Target, a Rap1a immunity protein domain-containing protein from Pseudooceanicola: MCLRYGICGALLTAALALPASAGSRVYAGDEAAALRCAAEFSYSAHVLSRQGLMSDHHRQVATKTTYYLLEHHVSGSFEDKLGAYEGVLAGMPLDDPDRVRASVLRMAECEKRFLQQRP

Starting nanobody (VHH), numbered sequentially along the chain: QVQLVESGGGLVQAGDSLRLSCAASGRTFSIYPMAWFRQAPGKEREFVAAISVRGSRTYYADSVRGRFTISKDNAKNTVNLRMNSLKSEDTAIYYCAAQEPFLGPYYDKEDGYFYWGQGTQVTVSS

The two are predicted to dock like this:
Amino acid sequence: MCLRYGICGALLTAALALPASAGSRVYAGDEAAALRCAAEFSYSAHVLSRQGLMSDHHRQVATKTTYYLLEHHVSGSFEDKLGAYEGVLAGMPLDDPDRVRASVLRMAECEKRFLQQRP
Amino acid sequence: QVQLVESGGGLVQAGDSLRLSCAASGRTFSIYPMAWFRQAPGKEREFVAAISVRGSRTYYADSVRGRFTISKDNAKNTVNLRMNSLKSEDTAIYYCAAQEPFLGPYYDKEDGYFYWGQGTQVTVSS
Repeated sequence: MCLRYGICGALLTAALALPASAGSRVYAGDEAAALRCAAEFSYSAHVLSRQGLMSDHHRQVATKTTYYLLEHHVSGSFEDKLGAYEGVLAGMPLDDPDRVRASVLRMAECEKRFLQQRP
Repeated sequence: QVQLVESGGGLVQAGDSLRLSCAASGRTFSIYPMAWFRQAPGKEREFVAAISVRGSRTYYADSVRGRFTISKDNAKNTVNLRMNSLKSEDTAIYYCAAQEPFLGPYYDKEDGYFYWGQGTQVTVSS
């Protein structure tokens, strides 16, 4: 403390504010839409694969699409975008067939919005 | 694509510590959230602990919080569970599981996990 007079006083807030507040960043506009789309692909792939209704190949394609959306259409740190993405997924119950059906329909909209400019 | 093998189970006395290990294989181990579940005789499998993709977030069932510690070593492709202050109620088969990538909010749901190990027995005598 006293070794670093002057500025030391200003830095004494060594209260290590615990960075456990690394959290959900709020996204809007195109980035929020990309997060929702990433969640739709991952959710549908998981649920349909567990029911035997999606091939391993299609599941892998959906997973890669999730990665693409998070990397190219969502800004911020990995923890920020992962936290926000997980918040979207939390609203998608695994045991609701109507939600799964809606998610499949939304994937087509997501492809039009984000994926036509890439092969 | 992910194969999981648990080890480190055994017979211990109440109050002892034990460390479980889960060796994982596969091309994408570092991108999987991982968890431990357990099943006591005659009971449903229950959540114990989970760890995020990069290991920066950990989750615990209330019954083990403060006593168990989950950790992940991506360089060794292992997930570990250090169990301190063991109680007879901790007696169970312990399973390592890997979540489908990026399904983190389902960390405590058995249905959120696509890959499972064979289990390792932990028996805590009083």

The site was mostly helical. It included hydrophobic and aromatic residues (Y67, F78, L82, Y85, L89 and A90), basic R50 and R59, acidic E79 and E86, and a loop carrying M92 and L94. The nanobody reached it mainly through CDR3, while CDR2 residue R57 formed salt bridges with target E79 and E86. All structures and outcomes described here were computed, with designs judged at their predicted interface, and none was measured.

The first mutant changed I to L at position 31, in CDR1, and predicted affinity decreased. I31 had packed against target Y67, but the mutant could not be placed reliably on the target. Leucine is equally hydrophobic and branches farther from the backbone, so shape may have mattered.

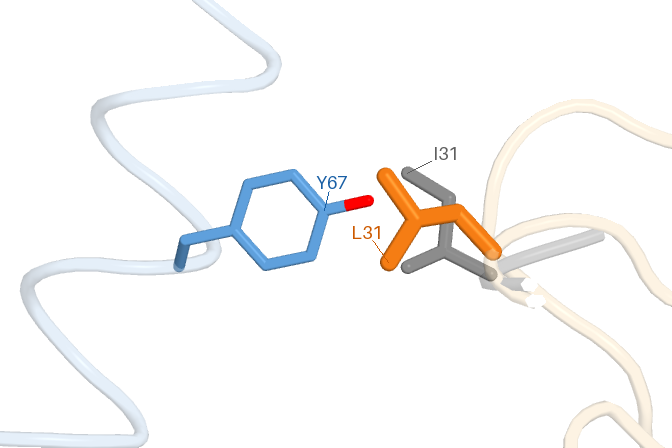
I to L at position 31 near target Y67, overlaid on the baseline pose, with the old side chain gray, the new one orange and target residues blue. The close-ups each come from a single predicted structure, whose polar contacts are dashed; only those that persist from model to model count as bonds in the text.

Changing Y to T at position 115, in CDR3, gave a poorer predicted binder. The tyrosine had only grazed target R59, and the mutant had no dependable pose. So marginal a contact did not explain the loss.

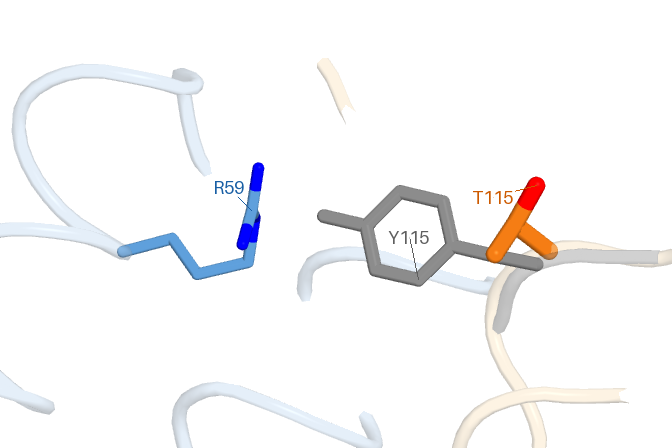
Y to T at position 115, overlaid on the baseline pose, with target R59.

With G to N at position 104, also in CDR3, the mutant scored below the baseline. The glycine had made only faint contact with target E86, and the mutant's placement was uncertain. Glycine allows tight backbone turns and takes little room, and either property may have helped the loop.

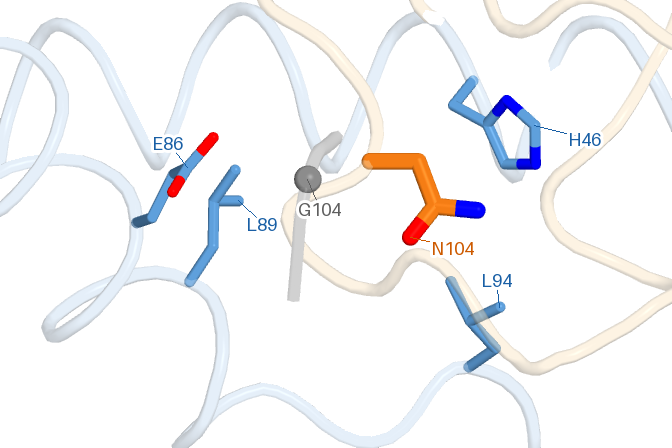
G to N at position 104, overlaid on the baseline pose, with target H46, E86, L89 and L94.

Predicted affinity was lower after Y to V at position 106. This CDR3 tyrosine had hydrogen-bonded to the backbone of target L89 and M92 and packed on L94. No reliable complex emerged with valine, which is shorter and has no polar group to supply those bonds.

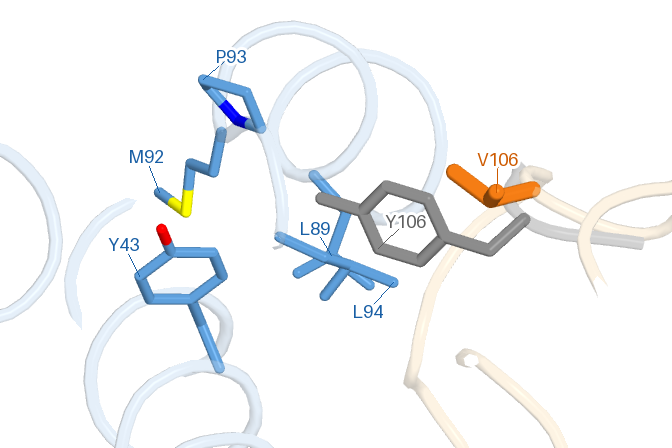
Y to V at position 106, overlaid on the baseline pose, with target Y43, L89, M92, P93 and L94.

The mutation Y to S at position 113, in CDR3, made a poorer predicted binder. Y113 had bonded to target R50 through its own backbone, which serine could in principle also do. Yet the mutant's pose was unresolved, suggesting that the ring helped hold that backbone in place.

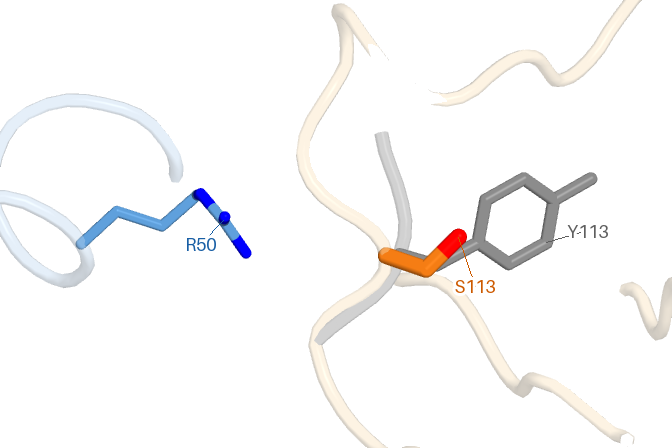
Y to S at position 113, overlaid on the baseline pose, with target R50.

With P to E at position 101, in CDR3, predicted affinity increased. The proline had brushed target S42, whereas the glutamate brushed T63, and binder S56 lost its hydrogen bond to target E79. These contacts did not account for the gain, though removing proline's rigid ring may have let the loop settle differently. This mutant became the baseline.

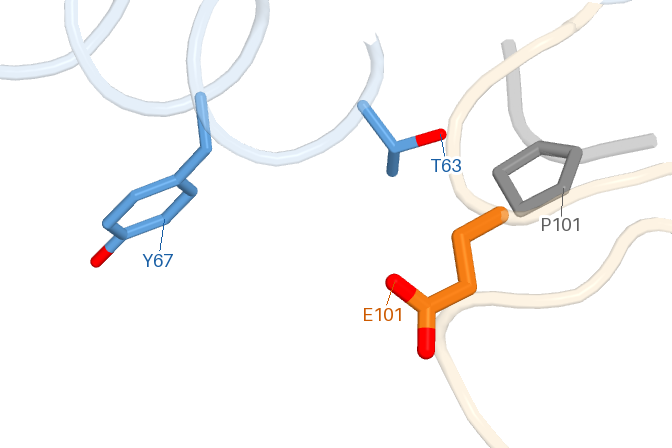
P to E at position 101, with target T63 and Y67.

On that baseline, Y to M at position 106 lowered predicted affinity sharply. The tyrosine had packed on target L89 and L94 while bonding to the backbone of L89 and M92, and the mutant gave no trustworthy pose. Methionine offers hydrophobic length, but neither a flat ring nor a side-chain hydrogen-bond donor.

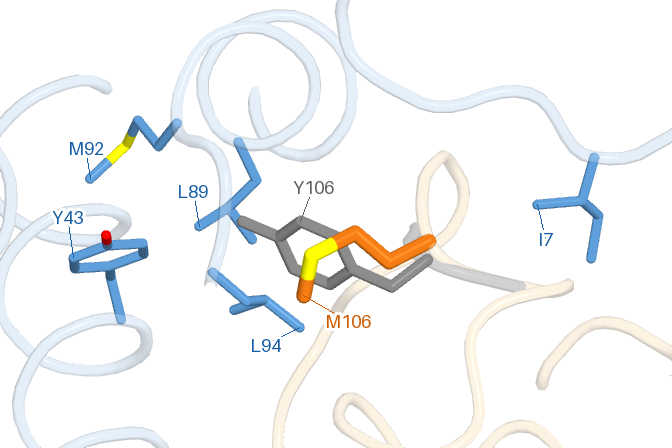
Y to M at position 106, overlaid on the baseline pose, with target I7, Y43, L89, M92 and L94.

Changing F to L at position 102, in CDR3, produced a better predicted binder. The phenylalanine had packed on target T66, Y67 and F78, with a backbone hydrogen bond to Y85. Leucine packed on T66, Y67 and Y85, and the backbone bond to Y85 now came from binder L103. A smaller side chain that was still hydrophobic may have seated the loop more comfortably among these aromatic rings. L102 joined E101 in the baseline.

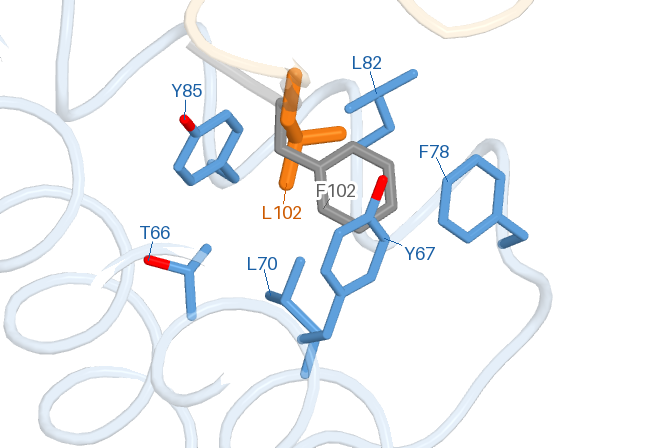
F to L at position 102, with target T66, Y67, L70, F78, L82 and Y85.

The mutant with Y to H at position 115 scored far below the baseline. Here Y115 had hydrogen-bonded to target R59, whereas histidine kept no consistent contact. Binder E101 shifted from target T63 to A45 and H46 and gained a salt bridge with R59, while binder L103 lost its packing on S42 and its bond to Y85. The shorter ring apparently let the loop rearrange, and the new salt bridge did not compensate.

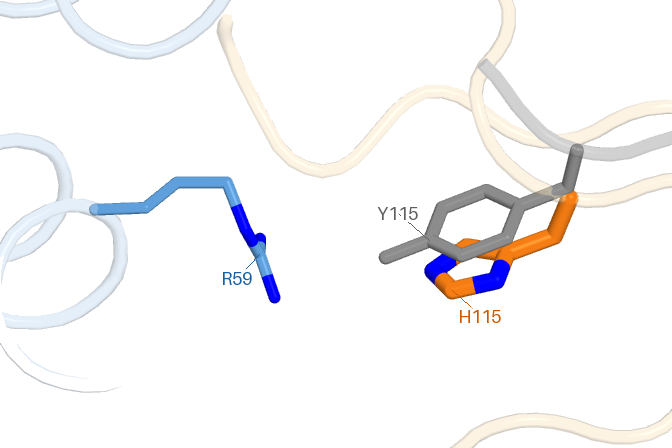
Y to H at position 115, with target R59.

Predicted affinity was much lower with G to Y at position 104. The new ring packed on target E86, which glycine had scarcely reached. However, binder Y107 lost its hydrogen bond to E86, and L103 lost its contacts with S42 and Y85. The added bulk seemed to displace more useful neighbors.

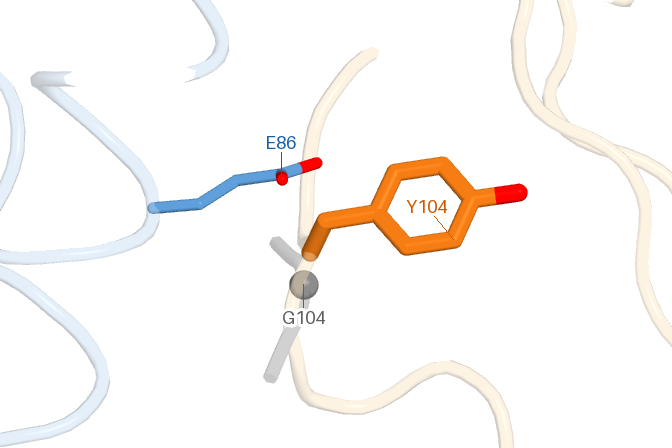
G to Y at position 104, with target E86.

After Y to H at position 106, predicted affinity decreased. Histidine preserved the hydrogen bonds to the backbone of target L89 and M92 and the packing on L94, but rested on A90 in place of L89. A ring with a donor could thus hold the pose, although tyrosine's larger, less polar surface probably suited the leucines better.

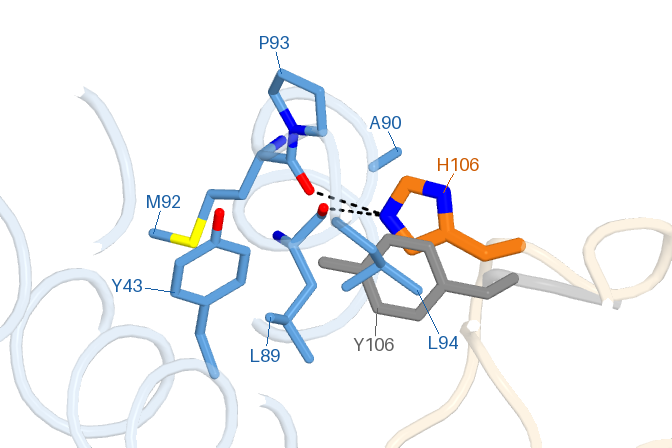
Y to H at position 106, with target Y43, L89, A90, M92, P93 and L94.

The G to R mutant at position 104 was a poorer predicted binder. Arginine packed on target E86 and formed a salt bridge with it, but the bonds from binder Y107 to E86 and from L103 to Y85 disappeared, as they had with tyrosine. Binder E101 also moved from T63 to A45 and H46. Even a complementary charge did not appear to repay the disturbance to the loop.

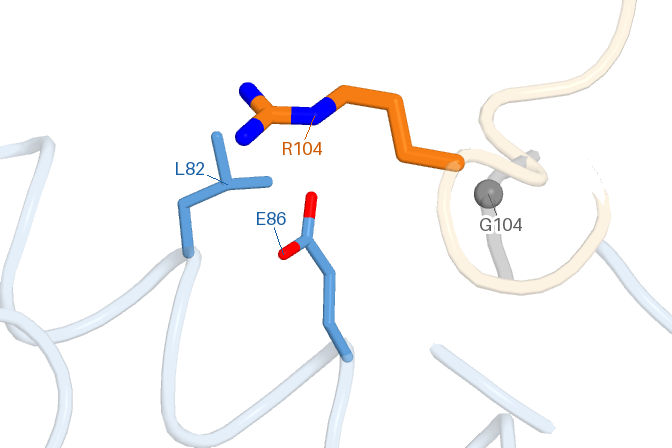
G to R at position 104, with target L82 and E86.

Changing Y to R at position 106 caused a large decrease in predicted affinity. Tyrosine's bonds and packing around target L89, M92 and L94 gave way to an uncertain pose. Arginine can donate hydrogen bonds, but its flexible, charged side chain was probably ill suited to this hydrophobic patch.

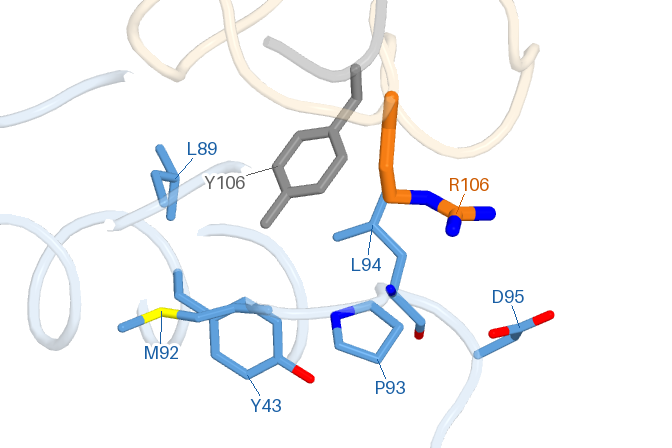
Y to R at position 106, overlaid on the baseline pose, with target Y43, L89, M92, P93, L94 and D95.

With Y to D at position 113, the mutant scored far below the baseline. Y113 had again offered a backbone bond to target R50, and although aspartate might have paired with that arginine, no convincing complex formed in the prediction. As with serine, losing the ring may have undermined the loop's shape.

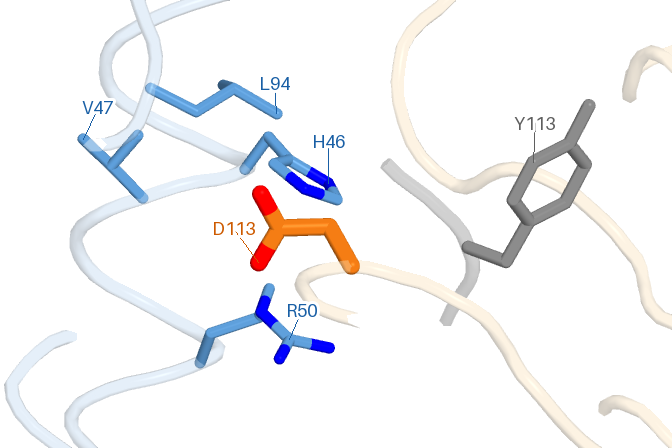
Y to D at position 113, overlaid on the baseline pose, with target H46, V47, R50 and L94.

Predicted affinity was higher with P to A at position 105, in CDR3. Proline had packed on target E86, L89 and A90, and alanine kept only L89 and A90. A methyl group was apparently enough for this nonpolar surface, and a less constrained backbone may have helped. The mutation was kept.

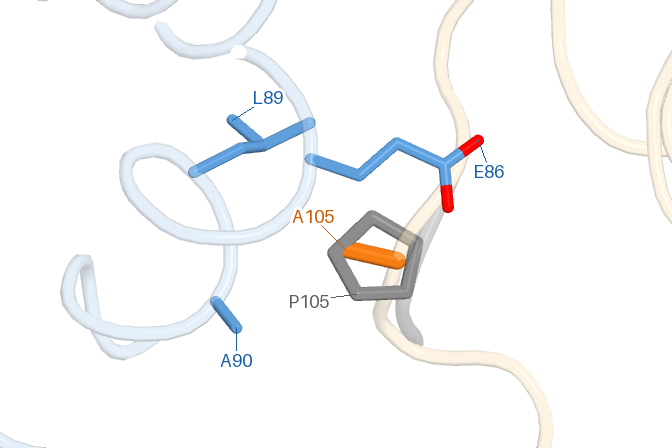
P to A at position 105, with target E86, L89 and A90.

The best design combined E101, L102 and A105. It was a far better predicted binder than the starting nanobody, and its interface was modelled with confidence.

Final sequence: QVQLVESGGGLVQAGDSLRLSCAASGRTFSIYPMAWFRQAPGKEREFVAAISVRGSRTYYADSVRGRFTISKDNAKNTVNLRMNSLKSEDTAIYYCAAQEELLGAYYDKEDGYFYWGQGTQVTVSS

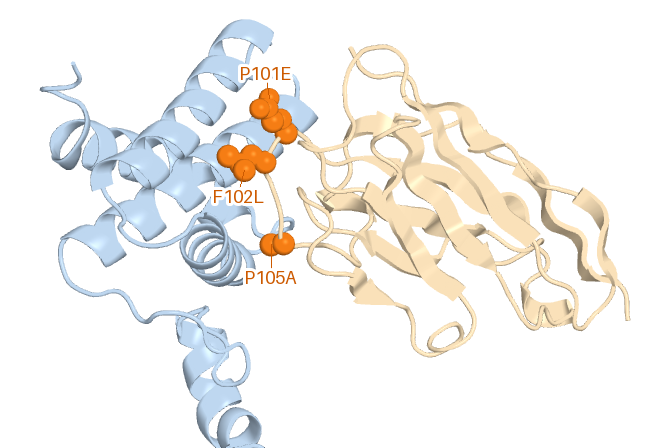
The final complex, with the target pale blue, the binder pale orange and side chains that differ from the start as orange spheres.

The predictions favored a CDR3 with compact hydrophobic side chains at its center: L102 against target T66 and Y67, L103 against S42, H46 and L89, and A105 against L89 and A90. In the final model, the backbones of L102 and L103 both bonded to target Y85, and E101 packed on T63 and hydrogen-bonded to Y67. Position 106 did best with tyrosine, which combined packing on L89 and L94 with bonds to the target backbone.

Around that center, binder R57 paired with target E79 and E86, E100 with R59, and D111 with R50. Binder S56 and Y107 hydrogen-bonded to E79 and E86 respectively, while R54 packed on F78 and F114 on S49 and R50. None of these binder positions was mutated, so their importance was inferred from contacts alone.

The predictions also favored retaining I31, G104, Y113 and Y115, even where direct contact was sparse. They argued against adding a side chain at 104, replacing the tyrosines at 106, 113 and 115, or accepting a new salt bridge at the expense of the loop's existing packing and hydrogen bonds.